User: A proline sits between an isoleucine and a valine near the end of my target, FAD assembly factor SdhE. What makes a nanobody suit this site?

Target: MDRDTRLKRLRFRAWHRGTKEADLLVGGYFDQLAAGWSDAEIDWFETLLEEQDVDIMAWALGSQPVPPQWQGPMMDRLRQLDYIPVEK

Starting nanobody: QGQLVESGGGLVQPGGSLRLSCADAGSSGTTLLSAWYRQAPGKERELVARINVYGNIYYADFVKGRFTISRDNAKSTLYLQMNSLKPEDTAMYYCARLKFTPGKLLWYWGQGTRVTVSA

Structure prediction before any mutation:
């Protein structure tokens, strides 16, 4: 599967999590950052999407510690929350 | 419309204390995360402390136990108790809240309160 097709499928998954808050956080993260990802970073994100949204949100918002397998620069960026729009 | 109003800044000598407050005057929606950021002249804005909806707290490394974030949910007010202040703590301090309403997830920022630490 080529990179462009893979990214289109991942975008759909990122924006269709099943709750609006998870859609906005996970989808917004993808939309801001994914164009610059390496293959390894795409793999990381694809694997993250298999986790429960309650856990992803808990890690991003800091209500649970980040498990060792998820720690790293990609998770650090998810936790910055700077891809979330500012109220105008 | 959440409108955040910071107060409590001022001029203080090294070793002194200040308590910053942030009131959410027009709040609707659910606050998922509340935070204090600061920006010193000529530097980028940096996280000082944050507290999420469950009460879990994070402090930046430079805080080293000197600052305490807290909140009063009944008053919708966020606090930063700043002790043992140093000249390098001189900055504009900003309150920020991440809020969810149906269909929207947005950051809300205050205009800031100035803290100056000098002899």
């Amino acid at each position: 599967m080529d990179r462009d097709t893979r990214l289109k499928r991942l975008r759909f998954r990122a924006w269709h999590r099943g709750t609006k808050e998870a859609d906005l956080l996970v989808g917004g993260y993808f939309d801001q950052l994914a164009a610059g990802w390496s293959d390894a970073e795409i793999d990381w994100f694809e694997t993250l999407l298999e986790e429960q949204d309650v856990d992803i949100m808990a890690w991003a918002l800091g209500s649970q510690p980040v498990p060792p397998q998820w720690q790293g620069p990609m998770m650090d960026r998810l936790r910055q929350l700077d891809y979330i729009p500012v109220e105008k | 419309q959440g409108q955040l109003v910071e107060s409590g800044g001022g001029l203080v000598q090294p070793g002194g204390s200040l308590r910053l407050s942030c009131a959410d005057a027009g709040s609707s929606g659910t606050t998922l995360l509340s935070a204090w950021y600061r920006q010193a002249p000529g530097k980028e804005r940096e996280l000082v402390a944050r507290i999420n909806v469950y009460g879990n707290i994070y402090y930046a490394d430079f805080v080293k136990g000197r600052f305490t974030i807290s909140r009063d949910n009944a008053k919708s007010t966020l606090y930063l108790q700043m002790n043992s202040l140093k000249p390098e703590d001189t900055a504009m301090y900003y309150c920020a809240r991440l809020k969810f309403t149906p269909g929207k997830l947005l950051w809300y920022w205050g205009q800031g309160t100035r803290v100056t630490v000098s002899a």

Model: We can compare each variant with the best design so far. All structures and outcomes here are computed predictions, with no binding measured.

User: What's Leu105Val, in the binder's CDR3, likely to do to binding?

Model: Likely diminish it. Valine is shorter than leucine and branches closer to the backbone, but neither design has a reliably modelled pose, so contacts cannot explain the drop.

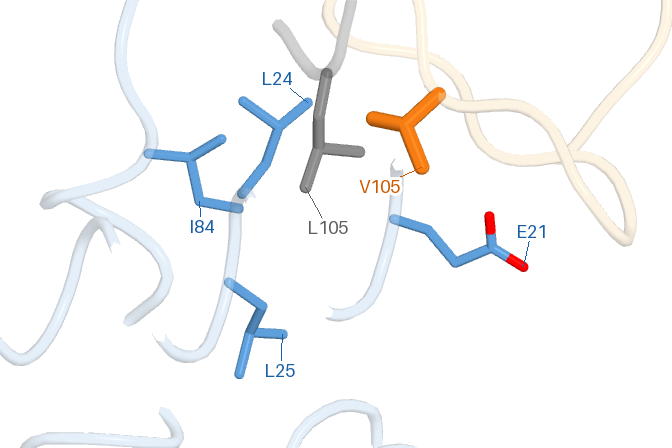
Leu105Val near target Glu21, Leu24, Leu25 and Ile84, with the old side chain gray, the new one orange and target residues blue. These views use one predicted model apiece and draw its polar contacts as dashes; a bond that most other predictions lack is treated as absent in the text.

User: Can Phe100Ile with Trp107Phe, both in CDR3, be regarded as beneficial for engaging the target?

Model: No, the pair is predicted to be detrimental. Both side chains shrink, which may remove useful hydrophobic surface. The binder's placement stays uncertain, and neither mutation can be blamed individually.

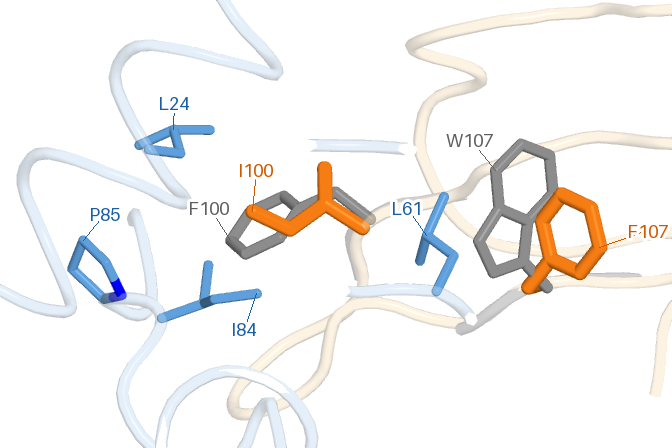
Phe100Ile and Trp107Phe near target Leu24, Leu61, Ile84 and Pro85, with the old binder laid onto the new pose.

User: Should Arg50Trp with Leu98Tyr be considered a gain-of-binding variant?

Model: No, it is expected to lose binding. Aromatic rings replace a positive charge in CDR2 and an aliphatic side chain in CDR3, with no trustworthy pose to interpret. The starting design stays.

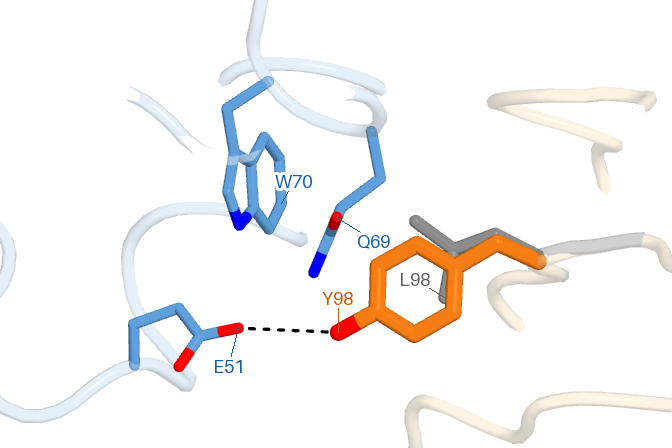
Leu98Tyr near target Glu51, Gln69 and Trp70, with the old binder laid onto the new pose.

User: Could Gly103Asp, in CDR3, cost the binder some of its grip?

Model: No, the predicted grip tightens, and Asp103 is carried forward. The binder now takes a definite pose, in which the aspartate only grazes target Leu24. That hardly explains the gain, though replacing a flexible glycine may steady the loop.

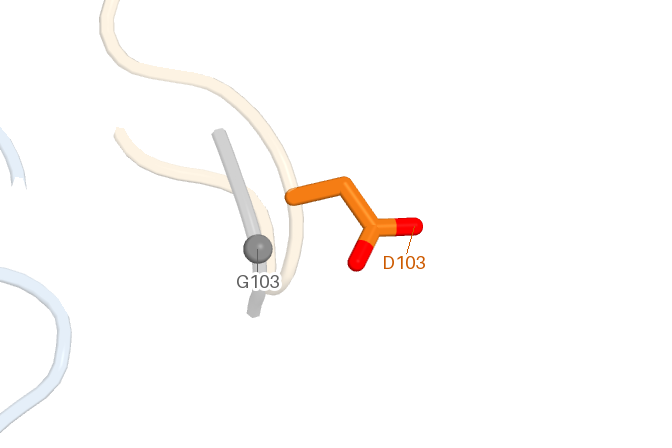
Gly103Asp, with no target residue close enough to be drawn.

User: Should I prioritize Asn52Asp with Tyr58Glu, both in CDR2, when choosing binders to make?

Model: Yes, predicted binding rises greatly, and both join the best design so far. Binder residue 52 hydrogen-bonds to target Ser63 before and after. Binder Tyr58 has no consistent contact, whereas Glu58 forms a salt bridge with target Arg79. Binder Arg50 also gains a hydrogen bond to the backbone of target Ala60. The charge pairing plausibly helps, but this variant cannot separate the two mutations.

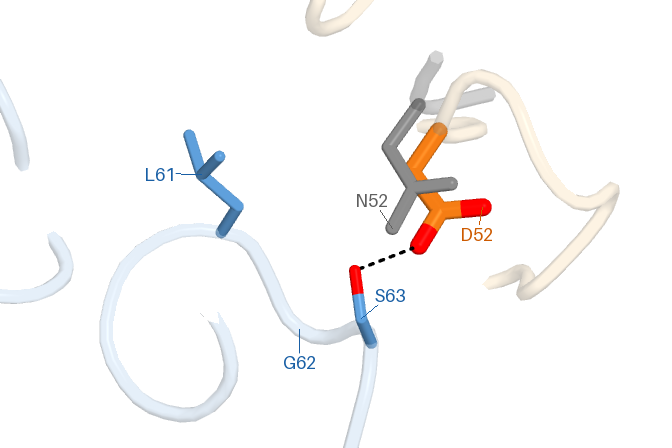
Asn52Asp beside target Leu61, Gly62 and Ser63.

User: What are Arg50Tyr and Leu105Phe together likely to do to binding?

Model: Likely diminish it sharply. Binder Arg50 hydrogen-bonds to the backbones of target Ala60 and Arg79, despite the latter's like charge, while binder Leu105 nestles against target Leu24, Leu25 and Ile84. With rings at both positions, no dependable pose remains. Either mutation could be responsible.

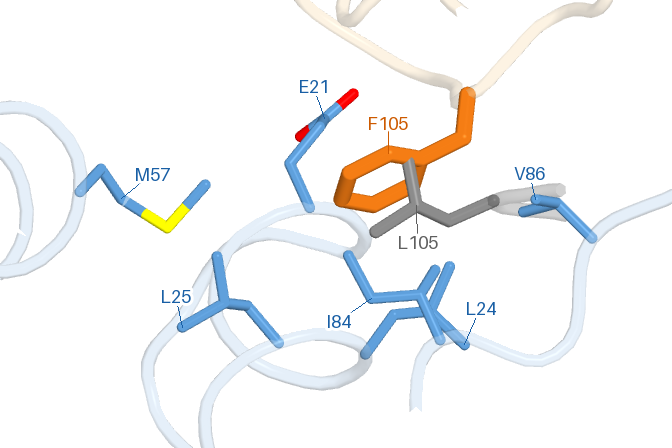
Leu105Phe among target Glu21, Leu24, Leu25, Met57, Ile84 and Val86.

User: Can Tyr54Asn in CDR2 with Trp107Leu be regarded as beneficial?

Model: No, the prediction is strongly detrimental. Binder Tyr54 rests on target Ser63. Binder Trp107 lies against target Leu81, Ile84 and Val86, hydrogen-bonds to that leucine's backbone, and pairs its main chain with target Pro85 and Glu87. With both aromatics replaced, the binder has no clear placement, perhaps because too much packing surface disappears.

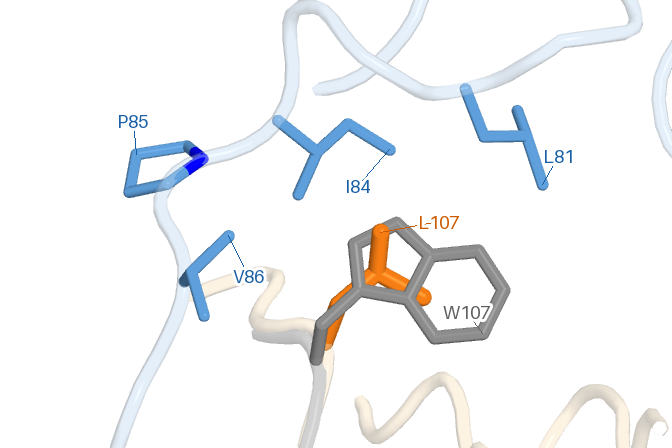
Trp107Leu, from the double mutant, near target Leu81, Ile84, Pro85 and Val86.

User: Should Leu105Tyr be considered a gain-of-binding variant?

Model: No, it loses much of its predicted binding. Leucine's fit against target Leu24, Leu25 and Ile84 gives way to an uncertain pose. A rigid ring with a polar hydroxyl probably suits this hydrophobic patch poorly.

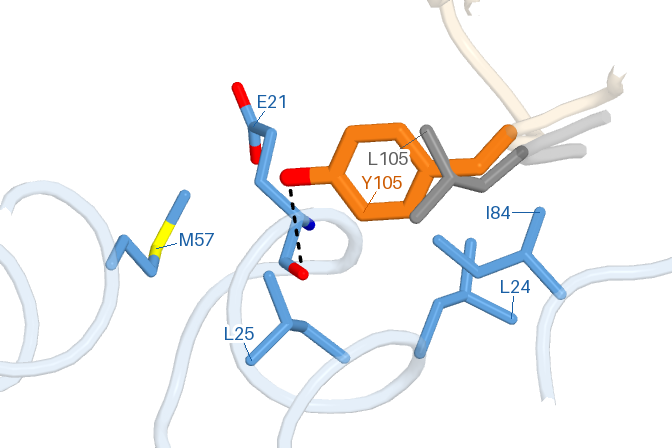
Leu105Tyr among target Glu21, Leu24, Leu25, Met57 and Ile84.

User: Could Trp107Leu alone cost the binder some grip?

Model: Yes, the modelled grip loosens greatly, and the pose becomes unreliable even with binder Tyr54 intact. Leucine's side chain cannot donate a hydrogen bond to the backbone of target Leu81, and offers less surface to target Ile84 and Val86. This suggests that the tryptophan anchors CDR3 on the target's loop.

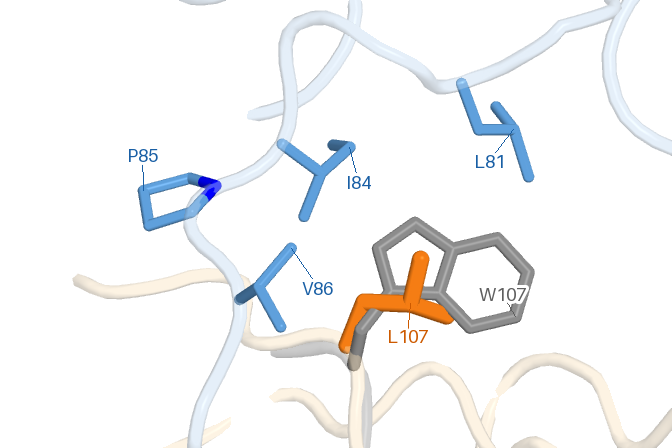
Trp107Leu alone, near target Leu81, Ile84, Pro85 and Val86.

User: Should I prioritize Asp103Val?

Model: No, move it down the list, as predicted binding falls. Aspartate brushes target Leu24, and valine brushes target Lys20 and Leu24, so the contacts say little. Aspartate may favor the loop's shape, or complement the nearby lysine's charge, better than valine or glycine does.

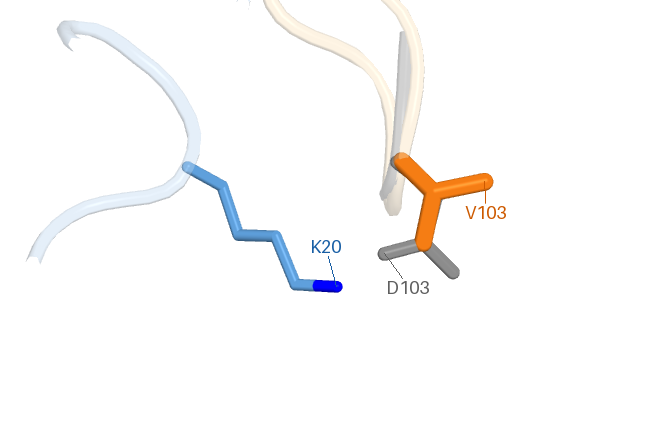
Asp103Val near target Lys20.

User: What's Leu105Phe by itself likely to do to binding?

Model: Likely diminish it greatly. The ring keeps contact with target Leu24 and Ile84 but trades Leu25 for Glu21. Elsewhere, binder Phe100 loses its packing against target Lys20 and Leu24, and binder Asp52 loses its hydrogen bond to target Ser63. The extra bulk seems to disturb the wider interface. Since valine and tyrosine also fare worse, leucine's size and shape appear to matter.

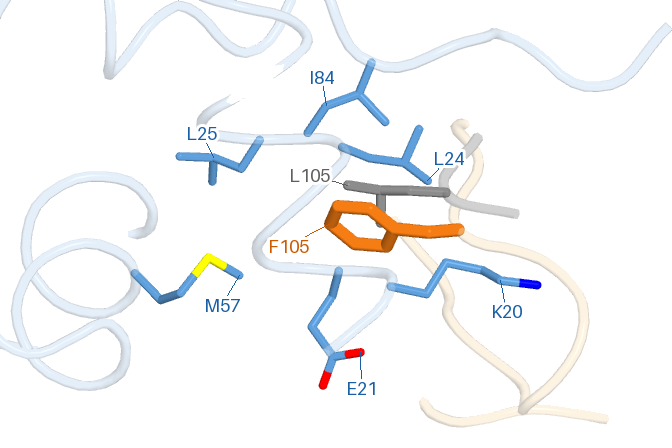
Leu105Phe among target Lys20, Glu21, Leu24, Leu25, Met57 and Ile84.

User: Can Tyr54Trp be regarded as beneficial for engagement?

Model: No, it is computed to be detrimental. Both rings lean on target Ser63, so the contacts leave the decline unexplained. The larger ring finds no additional partner.

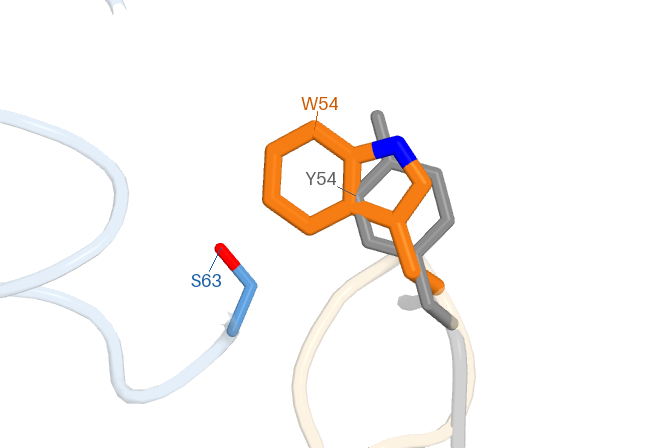
Tyr54Trp beside target Ser63.

User: Should Leu106Ser, in CDR3, count as a gain-of-binding variant?

Model: No, a large loss is predicted. Leucine packs against target Pro85 and Glu87. Serine instead hydrogen-bonds to that glutamate, and binder Lys104 gains a salt bridge to it. These polar contacts, which must compete with water, apparently fail to repay the lost nonpolar packing.

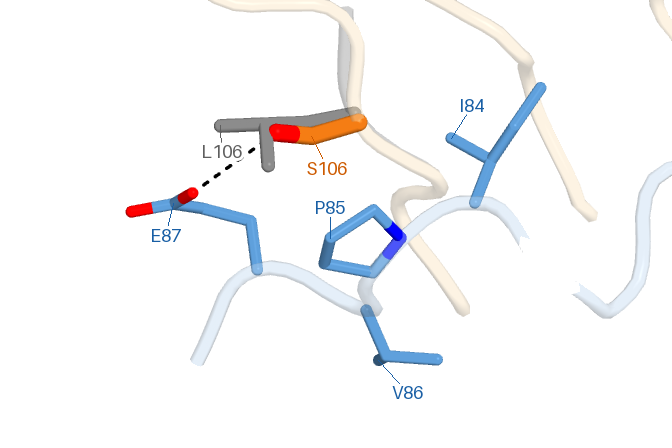
Leu106Ser along target Ile84, Pro85, Val86 and Glu87.

User: Could Arg50Asn with Tyr108Lys cost the binder some grip?

Model: Yes, the predicted grip is far looser. Binder Asn50 only skims target Leu61, lacking arginine's hydrogen bonds to the backbones of target Ala60 and Arg79. In CDR3, Tyr108 lies against target Glu87, which Lys108 scarcely touches despite its opposite charge. Lost reach and lost ring packing may both contribute.

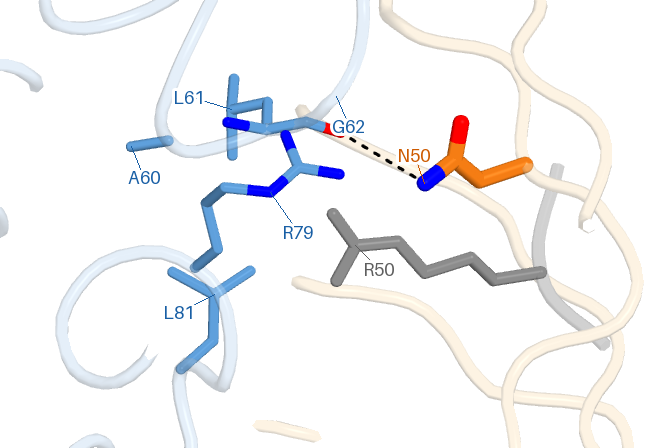
Arg50Asn near target Ala60, Leu61, Gly62, Arg79 and Leu81.

User: Should I prioritize Asp52Asn?

Model: Yes, predicted binding rises, making this the best design so far. Aspartate's hydrogen bond to target Ser63 gives way to asparagine packing against target Leu61 and hydrogen-bonding to its backbone. Binder Asn56 also gains contact with target Gly62. An amide can donate a hydrogen bond where a carboxylate cannot, which may suit this stretch of backbone. Because this restores the starting residue, the earlier paired gain points to Tyr58Glu.

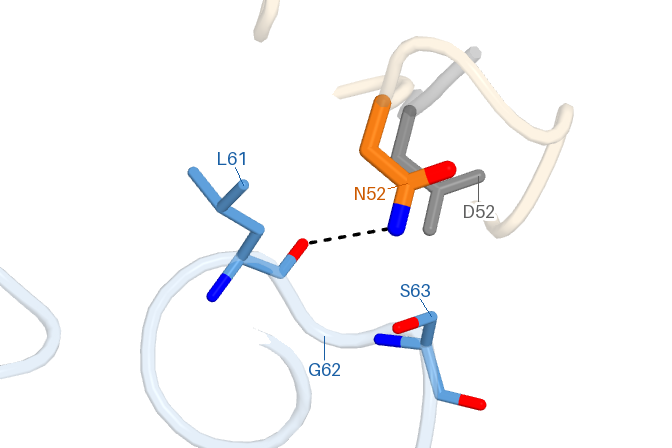
Asp52Asn beside target Leu61, Gly62 and Ser63.

User: What's Tyr108His likely to do to binding?

Model: Likely nothing much, so Tyr108 stays. Either ring rests against target Glu87, suggesting that histidine can fill the same role. Meanwhile, target Ser63 gains a hydrogen bond with binder Asn52 and loses its packing with binder Tyr54.

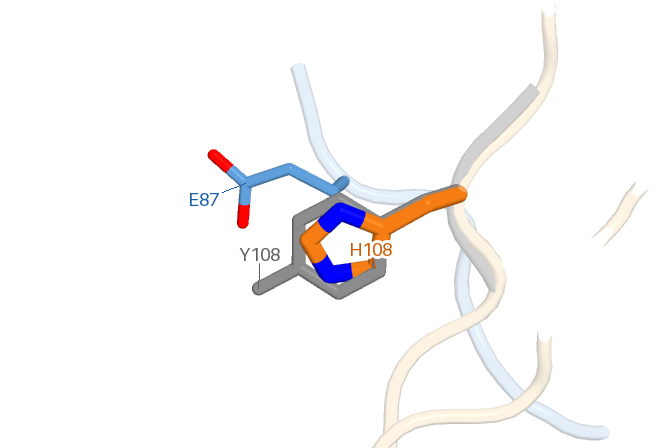
Tyr108His beside target Glu87.

User: Which design comes out best overall?

Model: The one carrying Tyr58Glu and Gly103Asp. It has a confidently modelled interface and is predicted to bind far better than the start.

Its sequence: QGQLVESGGGLVQPGGSLRLSCADAGSSGTTLLSAWYRQAPGKERELVARINVYGNIEYADFVKGRFTISRDNAKSTLYLQMNSLKPEDTAMYYCARLKFTPDKLLWYWGQGTRVTVSA

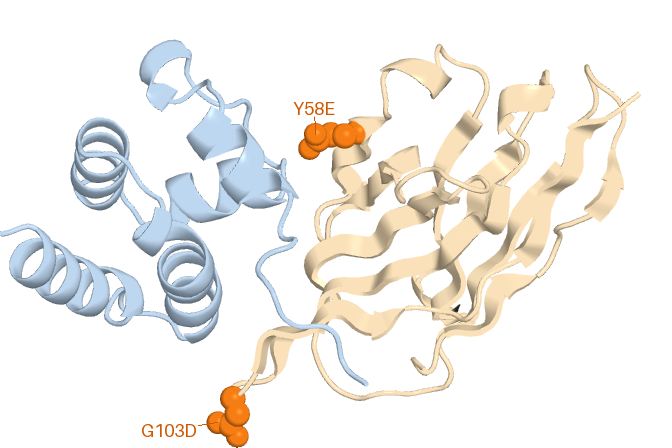
The whole final complex, with the target pale blue, the binder pale orange and the side chains from Tyr58Glu and Gly103Asp as orange spheres.

User: What does this target want from a binder?

Model: The predictions favor a closely fitted hydrophobic CDR3. That means tryptophan at 107 against target Leu81, Ile84 and Val86, leucine at 105 against target Leu24, Leu25 and Ile84, and leucine at 106 over target Pro85. Binder Phe100 and Leu98 add packing, though neither is varied alone. Position 103 prefers aspartate to glycine or valine, while 108 accepts tyrosine or histidine.

In CDR2, they favor glutamate at 58 opposite target Arg79, asparagine at 52 beside target Leu61, and tyrosine at 54 on target Ser63. Binder Arg50 reaches the target's backbone and looks worth keeping, although it is only replaced in double mutants.

They argue against rings or valine at binder position 105, shrinking Trp107, enlarging Tyr54, and trading the packing of Leu106 for polar contacts.